# Fitting an antibody to a RelE/ParE family toxin

Our target is a RelE/ParE family toxin from a type II toxin-antitoxin system of Gemmataceae: MSYAVVWAPTAERQLAAVWTAAADRAAVTAASAWLDKRLASDPLRFGRPIDSSVHRSGSFDGLGVEFEVIEDDKRVIVHGVFTVP

Our starting binder is an antibody Fv: VH: EVQLQESGPSLVKPSQTLSLTCSVTGDSITYYGASWIRKFPGNKLEYMGYINTLGLAYYHPSLKSRISITRDTSKNQYYLQLNSVTTEDTATYYCASSGDDVWGAGTTVTVSS VL: DIVLTQSPATLSVTPGDSVSLSCRASQSVEDYLHWYQQKSHESPRLLIKYTDQSLSGIPSRFSGSGSGTDFTLSINSVETEDFGMYFCQQDYDYIYTFGGGTKLEIK

The two are predicted to dock like this:
């Protein structure tokens, strides 16, 4: 089974803020869906480590996420959302 | 063990709406997305769309005007709705877990007068 | 759309042969290339994800290689249960696409 993907409340609020401010809101929605699906599969190969191999950041189409991989539970927690220039 | 099972009509008339259900057992769908994929006669596969763990969906552009993918976490189900079908929508329809590593058995839908 | 072209369309072999199946992308997909097997009357089965990462339970005779636009699925010493359709699939961009498939059949 793939990894569970959990968006923490802070990350959900940040996504909503990015969406609200975006010139192309549909693109933000699509990028968030792409990232969600990407994180469900082999998340340790996505993005770059921040301060450990399991605490990482990655981006797609101008949308960035900070996430944590919990291997024992097959779970990814998205802790933060940001824009990438 | 997580299992997916598609259900719905096997025969739909042109111009009608095709509605399919993907029932999930073995775990809650709350933190998992799902894909809908179809296989046409002649072995051509098409990725139709994906619904994420926040309930947001995105779709293949060729279907965007007539497709809807939704879920009901209380029933542990995903749904596919395809409006205004033609005979070119005749296919076997699959739902798959977010990593595309667990698939339902598929359900064959024929669109015919 | 990113077009994936698989070759050959059909590959006839004897059990024990080693084979290579090709998938060529119309533009770079980096390592976002996946391989599926589909036997008659079965659902597709994901074999290899991200070019070369085998899923749990996949026999070691299956391996993937390549990058960018040129990808290969290799099967060392084909077994009778390996006959069927093989598809490549990319999820590099929003529009996910499949190749047309290679049929692996008994000679």
């Amino acid at each position: 089974m793939s990894y569970a993907v959990v968006w923490a409340p802070t990350a959900e609020r940040q996504l909503a803020a990015v969406w609200t401010a975006a010139a192309d809101r549909a693109a933000v929605t699509a990028a968030s869906a792409w990232l969600d699906k990407r994180l469900a599969s082999d998340p340790l190969r996505f993005g770059r480590p921040i301060d450990s191999s399991v605490h990482r950041s990655g981006s797609f189409d101008g949308l960035g996420v900070e996430f944590e991989v919990i291997e024992d539970d097959k779970r990814v927690i998205v802790h933060g959302v940001f824009t990438v220039p | 063990e997580v299992q997916l099972q598609e259900s719905g009509p096997s025969l739909v008339k042109p111009s009608q709406t095709l509605s399919l259900t993907c029932s999930v057992t073995g775990d809650s769908i709350t933190y998992y997305g799902a894909s809908w994929i179809r296989k046409f006669p002649g072995n051509k596969l098409e990725y139709m769309g994906y619904i994420n763990t926040l309930g947001l969906a995105y779709y293949h552009p060729s279907l965007k005007s007539r497709i809807s993918i939704t879920r009901d976490t209380s029933k542990n189900q995903y749904y596919l709705q395809l409006n205004s079908v033609t005979t070119e929508d005749t296919a076997t329809y699959y739902c798959a877990s977010s990593g595309d590593d667990v698939w339902g058995a598929g359900t064959t839908v024929t669109v015919s007068s | 759309d990113i077009v994936l072209t698989q070759s050959p369309a059909t590959l006839s072999v004897t059990p024990g042969d080693s084979v290579s199946l090709s998938c060529r992308a119309s533009q770079s997909v980096e390592d976002y290339l996946h391989w599926y097997q589909q036997k008659s009357h079965e659902s597709p089965r994901l074999l290899i994800k991200y070019t070369d990462q085998s899923l749990s339970g996949i026999p070691s005779r299956f391996s993937g290689s390549g990058s960018g636009t040129d990808f290969t699925l290799s099967i060392n010493s084909v077994e009778t249960e390996d006959f069927g359709m093989y598809f490549c699939q990319q999820d590099y961009d929003y529009i996910y696409t499949f190749g047309g498939g290679t049929k692996l059949e008994i000679k």

We will mark the binder's residues HC for heavy chain and LC for light chain, numbering sequentially along each. Every structure and binding outcome here comes from a model's prediction, and none has been measured.

The site takes in the target's N-terminus, the strand from A4 to W7, and a helix displaying W34, D36, K37 and R38. At the start, the HC meets the strand and part of the helix, while the LC reaches from the helix toward target D42 and R45. Each step makes substitutions in the best design so far and is judged against it.

## Around the strand and helix

Step 1 makes four substitutions: HC T to V at position 53 and D to Q at 101, with LC Y to H at 50 and D to N at 93. HC T53 hydrogen-bonds to target V5, W7 and D36, and HC D101 holds the N-terminus. LC Y50 bonds to target R38, while LC D93 is peripheral.

The predicted verdict on binding: much worse. The variant has no reliable placement, so we cannot read new contacts. Valine lacks threonine's hydroxyl, which makes it a suspect, but any of the four could contribute.

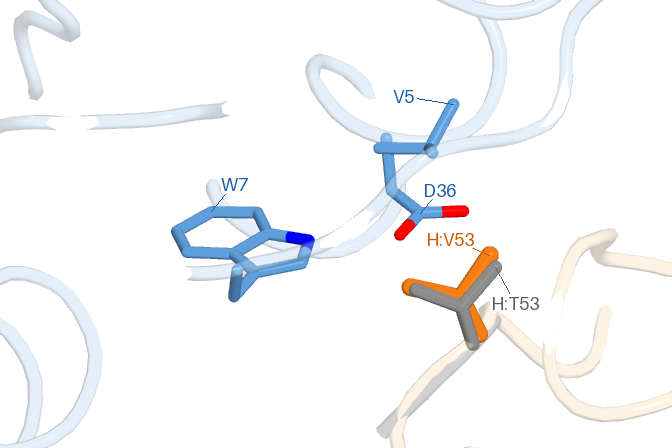
HC T to V at position 53, overlaid on the earlier pose, with the old side chain gray, the new one orange, and target V5, W7 and D36 blue. In every panel, a dashed line is a polar contact in that particular model; only those that persist from model to model count as bonds in the text.

Step 2 combines HC L to I at position 54 with LC Y to R at both 32 and 50, and LC D to H at 52. The leucine rests on target W7 and E12, both tyrosines touch target R38, and the aspartate pairs with target R45.

This variant is predicted to engage the target far less strongly. The isoleucine keeps the leucine's contacts, and LC R50 pairs with target D42. However, the new arginines sit near target R38 and R45, and the salt bridge to R45 disappears. Charge repulsion is a plausible cost.

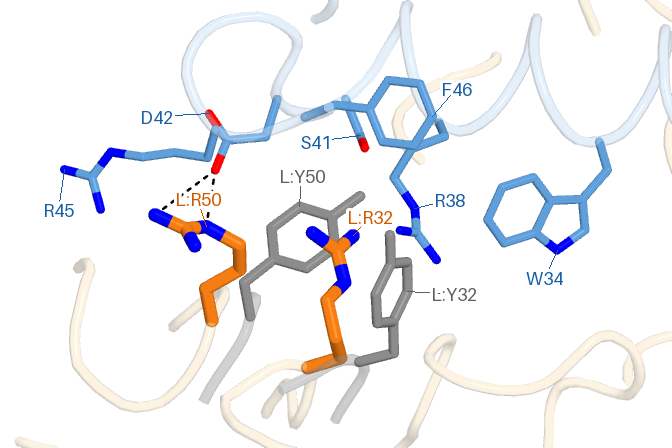
LC Y to R at positions 50 and 32, with target W34, R38, D42 and R45.

Step 3 is HC N to F at position 52, in CDR-H2, where the asparagine lies against target A33 and D36.

The modelled interaction benefits. Phenylalanine keeps those neighbours and also reaches target W7 and S32. The broader packing probably outweighs the hydrogen bonds lost next door at HC T53. We carry this substitution forward.

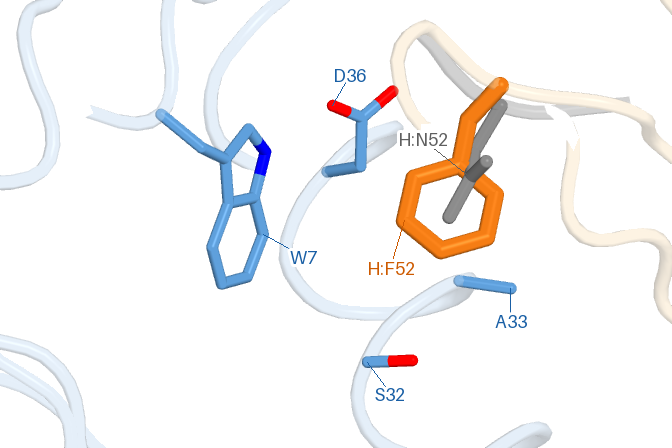
HC N to F at position 52, with target W7, S32, A33 and D36.

Step 4 changes that same ring, HC F to H at position 52, along with HC Y to R at 32, LC Q to I at 53 and LC Y to E at 94. HC Y32 touches target Y3 and A4, LC Q53 meets target D42 and R45, and LC Y94 rests on target A30 and F60.

We try these, and binding rises, according to the model. HC H52 still touches target W7 and adds hydrogen bonds to D36 and the S32 backbone, while HC T53 recovers its lost bonds. HC R32 bonds to the backbone of target S2, and both LC positions keep their packing. A polar ring may suit this partly polar patch, though we cannot separate the four effects. All four go forward.

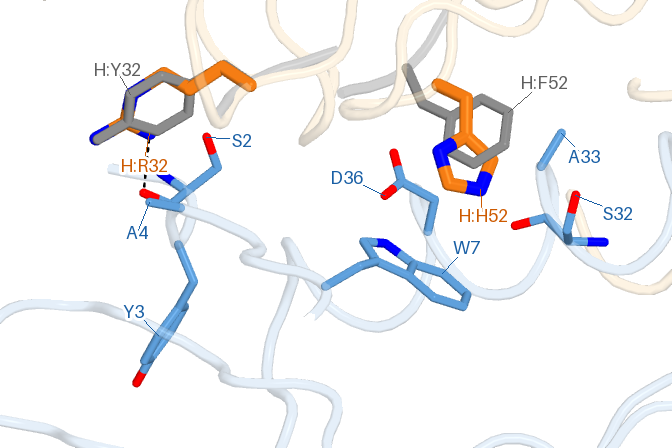
HC F to H at position 52 and Y to R at 32, with target S2, A4, W7, S32 and D36.

Step 5 is HC S to N at position 98, in CDR-H3. The serine's backbone hydrogen-bonds to target K37.

With asparagine introduced, the predicted complex is about as tight as before. It bonds to target S2 and the Y3 backbone and touches A40, but HC H52 and T53 lose contacts. The gains and losses may cancel, and we keep serine.

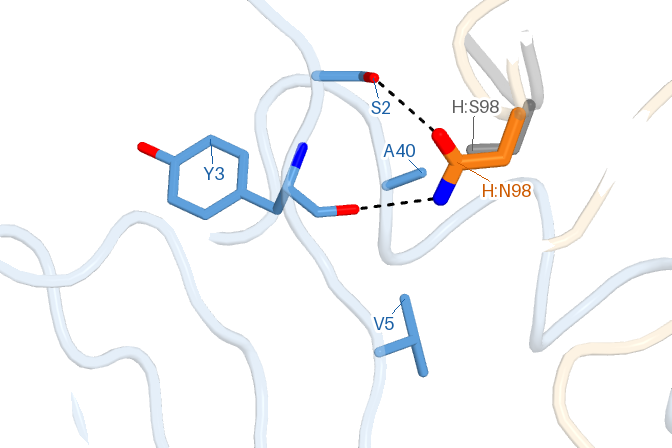
HC S to N at position 98, with target S2, Y3, V5 and A40.

Step 6 is HC L to E at position 54, where leucine leans on target W7 and E12.

The computed verdict: binding worsens sharply, and no dependable pose emerges. We have probably traded a nonpolar contact with the tryptophan for repulsion between two glutamates. Leucine stays.

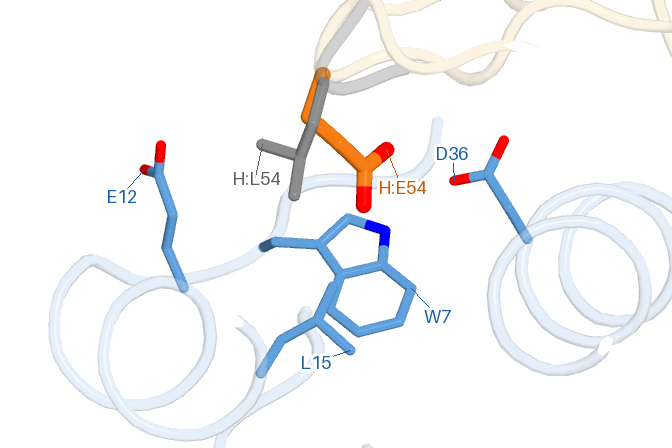
HC L to E at position 54, overlaid on the earlier pose, with target W7, E12, L15 and D36.

## Target W34, K37 and the N-terminus

Step 7 pairs HC D to G at position 100 with LC Y to W at 92. The aspartate forms a salt bridge with target K37, and the tyrosine's backbone bonds to target W34.

The variant is expected to engage the target less strongly than the best design so far. Tryptophan preserves the backbone bond, but glycine makes no lasting contact, and LC E94 now lies near the like charge of target D61. The missing salt bridge is the likelier cause, although this pair does not isolate it.

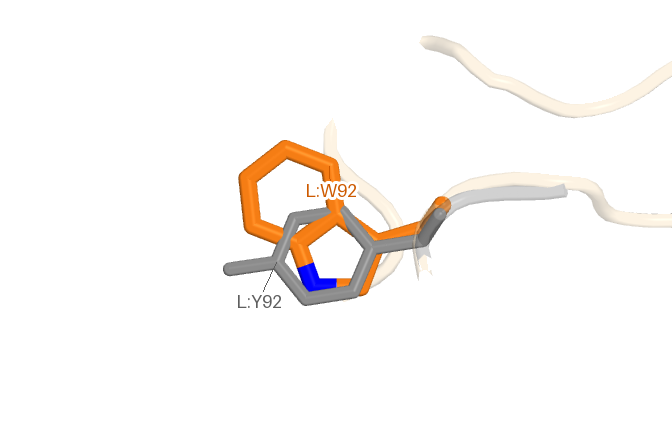
LC Y to W at position 92, with no target residue near enough to draw.

Step 8 is LC Y to H at position 96, in CDR-L3, where tyrosine lies against target W34 and K37.

The predicted interaction is essentially unaffected. Histidine keeps only the K37 contact, suggesting that this position's packing against W34 is dispensable. We retain tyrosine.

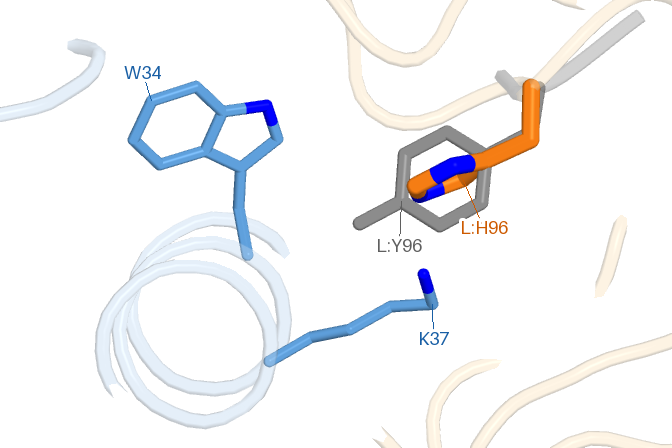
LC Y to H at position 96, with target W34 and K37.

Step 9 is HC R to Y at position 32, restoring the starting residue. The arginine bonds to the backbone of target S2 and touches A4.

We try it, and modelled binding holds steady. Tyrosine covers target S2, Y3 and A4, while HC G99 and D101 regain bonds to S2. Either arrangement seems to serve, so arginine probably did not drive the gain in step 4. It nevertheless stays in place.

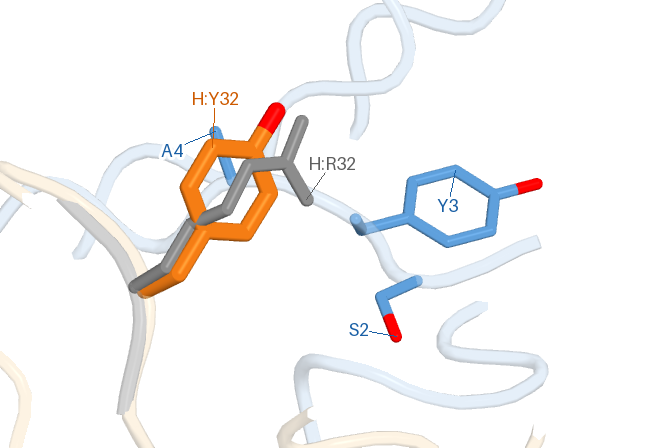
HC R to Y at position 32, with target S2, Y3 and A4.

Step 10 is LC Y to A at position 92, whose backbone bonds to target W34.

When alanine goes in, the complex is predicted to be about as tight. Alanine only grazes target W34 and F60, and the backbone bond goes, along with some contacts elsewhere. The contacts do not explain why this costs so little. We keep tyrosine.

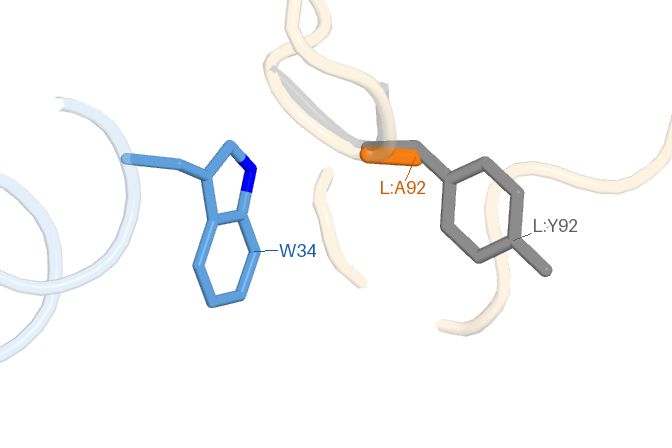
LC Y to A at position 92, with target W34.

Step 11 replaces the same tyrosine beside target W34, LC Y to R at position 92, and adds HC S to N at 97, where serine just brushes target S2.

The predicted verdict on binding: steady. Both new residues make only glancing contact, which suggests that neither side chain carries much of the interface. Neither goes forward.

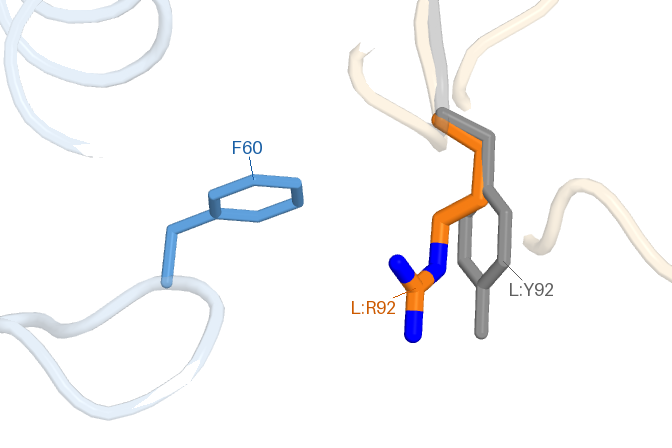
LC Y to R at position 92, with target F60.

Step 12 makes HC T to N at position 53 and D to R at 100, with LC K to I at 49 and D to Y at 91. HC T53 bonds to target V5, W7 and D36. HC D100 and LC K49 form salt bridges with target K37 and D42, respectively, and the LC D91 backbone bonds to target W34.

This variant is predicted to engage the target far more weakly, and its placement is uncertain. It removes the partners for both salt bridges and may set arginine against target K37. That could explain the loss, but we cannot apportion it.

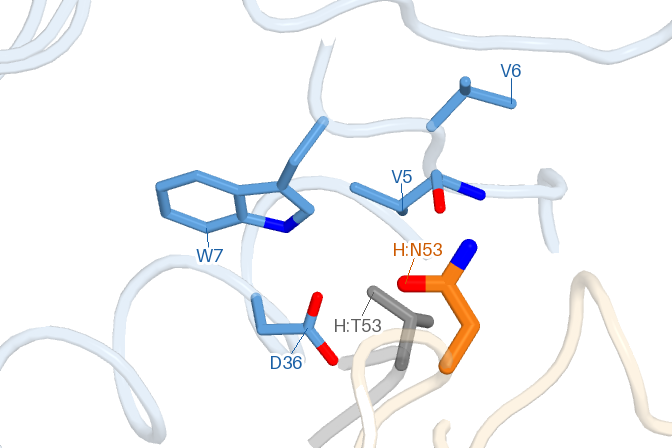
HC T to N at position 53, overlaid on the earlier pose, with target V5, V6, W7 and D36.

Step 13 pairs HC D to E at position 101 with LC I to V at 53. The aspartate bonds to the backbone of target S2, and the isoleucine touches target R45.

The computed interaction is about the same. Glutamate keeps the bond and lies against target M1 and S2, while valine scarcely reaches R45. These conservative substitutions seem to be tolerated together, and our design stays as it is.

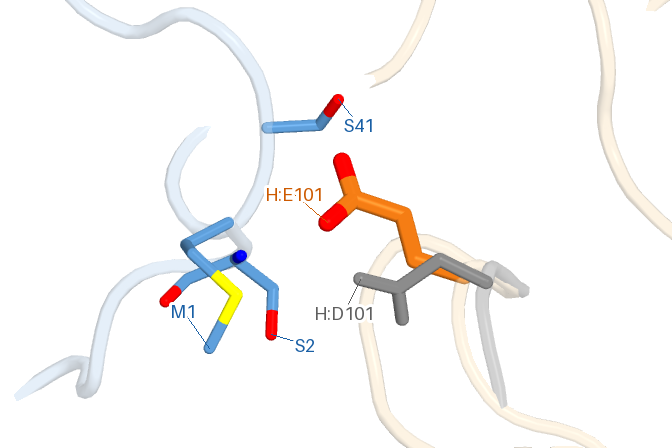
HC D to E at position 101, with target M1, S2 and S41.

## The HC loops along the helix

Step 14 makes HC Y to H at position 58 and G to L at 99. The tyrosine covers target A30 and A33, and the glycine skims target S2.

We try the pair, and predicted binding drops. Leucine reaches target S2, A40 and S41, but histidine loses A33, and other HC residues lose contacts with target K37 and S2. Added bulk may disturb CDR-H3, though the smaller ring could also be responsible.

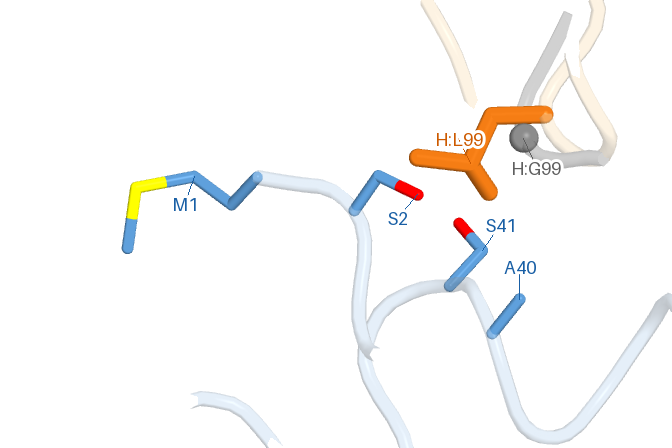
HC G to L at position 99, with target M1, S2, A40 and S41.

Step 15 combines HC L to F at position 56 with HC S to N at 98. The leucine currently has no persistent contact, and the serine's backbone bonds to target K37.

When both are introduced, the modelled complex is tighter. Phenylalanine settles against target L15, T29 and S32, and asparagine repeats its contacts from step 5. Since asparagine alone makes little difference, the ring's new packing probably supplies the gain, alone or in cooperation with it. Both go forward.

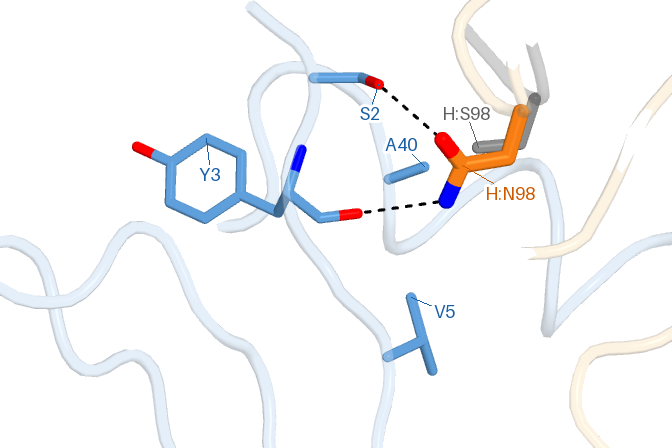
HC S to N at position 98, with target S2, Y3, V5 and A40.

Step 16 makes HC Y to I at position 31, T to S at 53 and G to R at 99, plus LC D to G at 93. HC Y31 meets target V5 and V6, and HC T53 bonds to target V5 and D36 while touching W7. The other two hardly reach the target.

The predicted verdict: much worse binding. Isoleucine and serine preserve the hydrogen bonds at their positions, arginine touches target S41, and LC G93 remains peripheral. Serine loses the W7 packing, and HC R32 and D101 release the backbone of target S2. Those losses may contribute, but they do not clearly explain so large a drop.

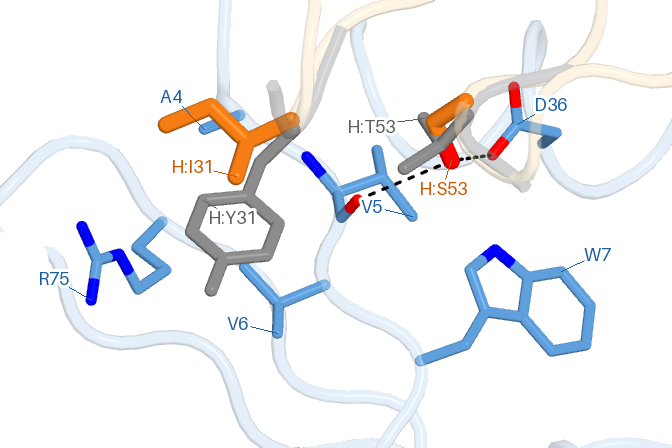
HC T to S at position 53 and Y to I at 31, with target A4, V5, V6, W7 and D36.

Step 17 is HC G to L at position 33, in CDR-H1, where glycine makes faint contact with target D36.

This variant is predicted to engage the target far less strongly. Leucine presses against target D36 and K37, and HC Y50 loses its hold on D36, even as HC H52 and T53 gain contacts. There is probably too little room here for a bulky side chain.

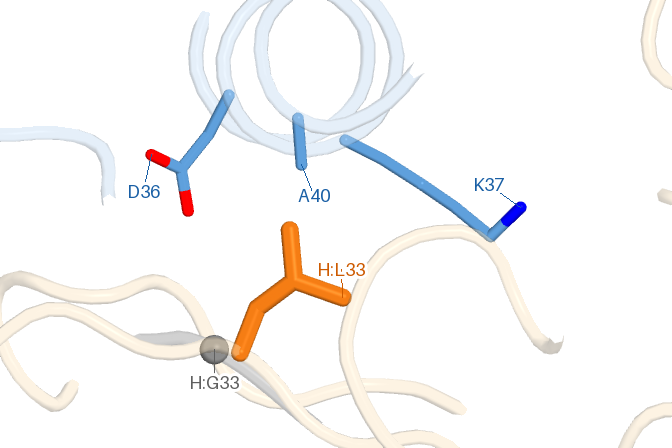
HC G to L at position 33, with target D36, K37 and A40.

## The whole interface

The best design overall comes from step 15: VH: EVQLQESGPSLVKPSQTLSLTCSVTGDSITYRGASWIRKFPGNKLEYMGYIHTLGFAYYHPSLKSRISITRDTSKNQYYLQLNSVTTEDTATYYCASNGDDVWGAGTTVTVSS VL: DIVLTQSPATLSVTPGDSVSLSCRASQSVEDYLHWYQQKSHESPRLLIKYTDISLSGIPSRFSGSGSGTDFTLSINSVETEDFGMYFCQQDYDEIYTFGGGTKLEIK

It carries HC R32, H52, F56 and N98, with LC I53 and E94. Its predicted binding is far better than the starting design's, and its interface is modelled with confidence.

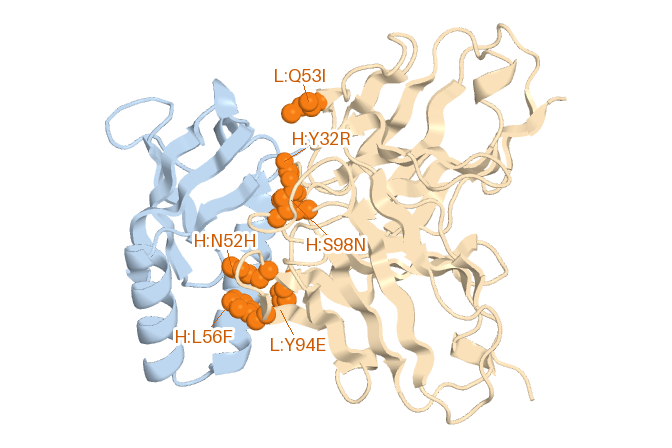
The final complex, with the target pale blue, the binder pale orange, and side chains that differ from the start as orange spheres.

So what does this target want? In CDR-H2, the predictions favor a ring at HC 52 against target W7 and S32, with histidine also offering hydrogen bonds. They favor leucine at HC 54 beside target W7, and phenylalanine at HC 56 reaching target L15 and T29. Threonine at HC 53 appears worth keeping for its bonds to target V5 and D36, although it never changes alone.

Around that core, the favored designs match charges, with HC D100 against target K37 and LC K49 against target D42, and they keep LC Y32 and Y50 beside target R38. That evidence also comes from combined substitutions. There is more freedom at HC 32, LC 92 and LC 96.

The predictions argue most directly against an acidic residue at HC 54 and bulk at HC 33. More tentatively, they disfavor large side chains at HC 99 and positive charges near target R38 and R45.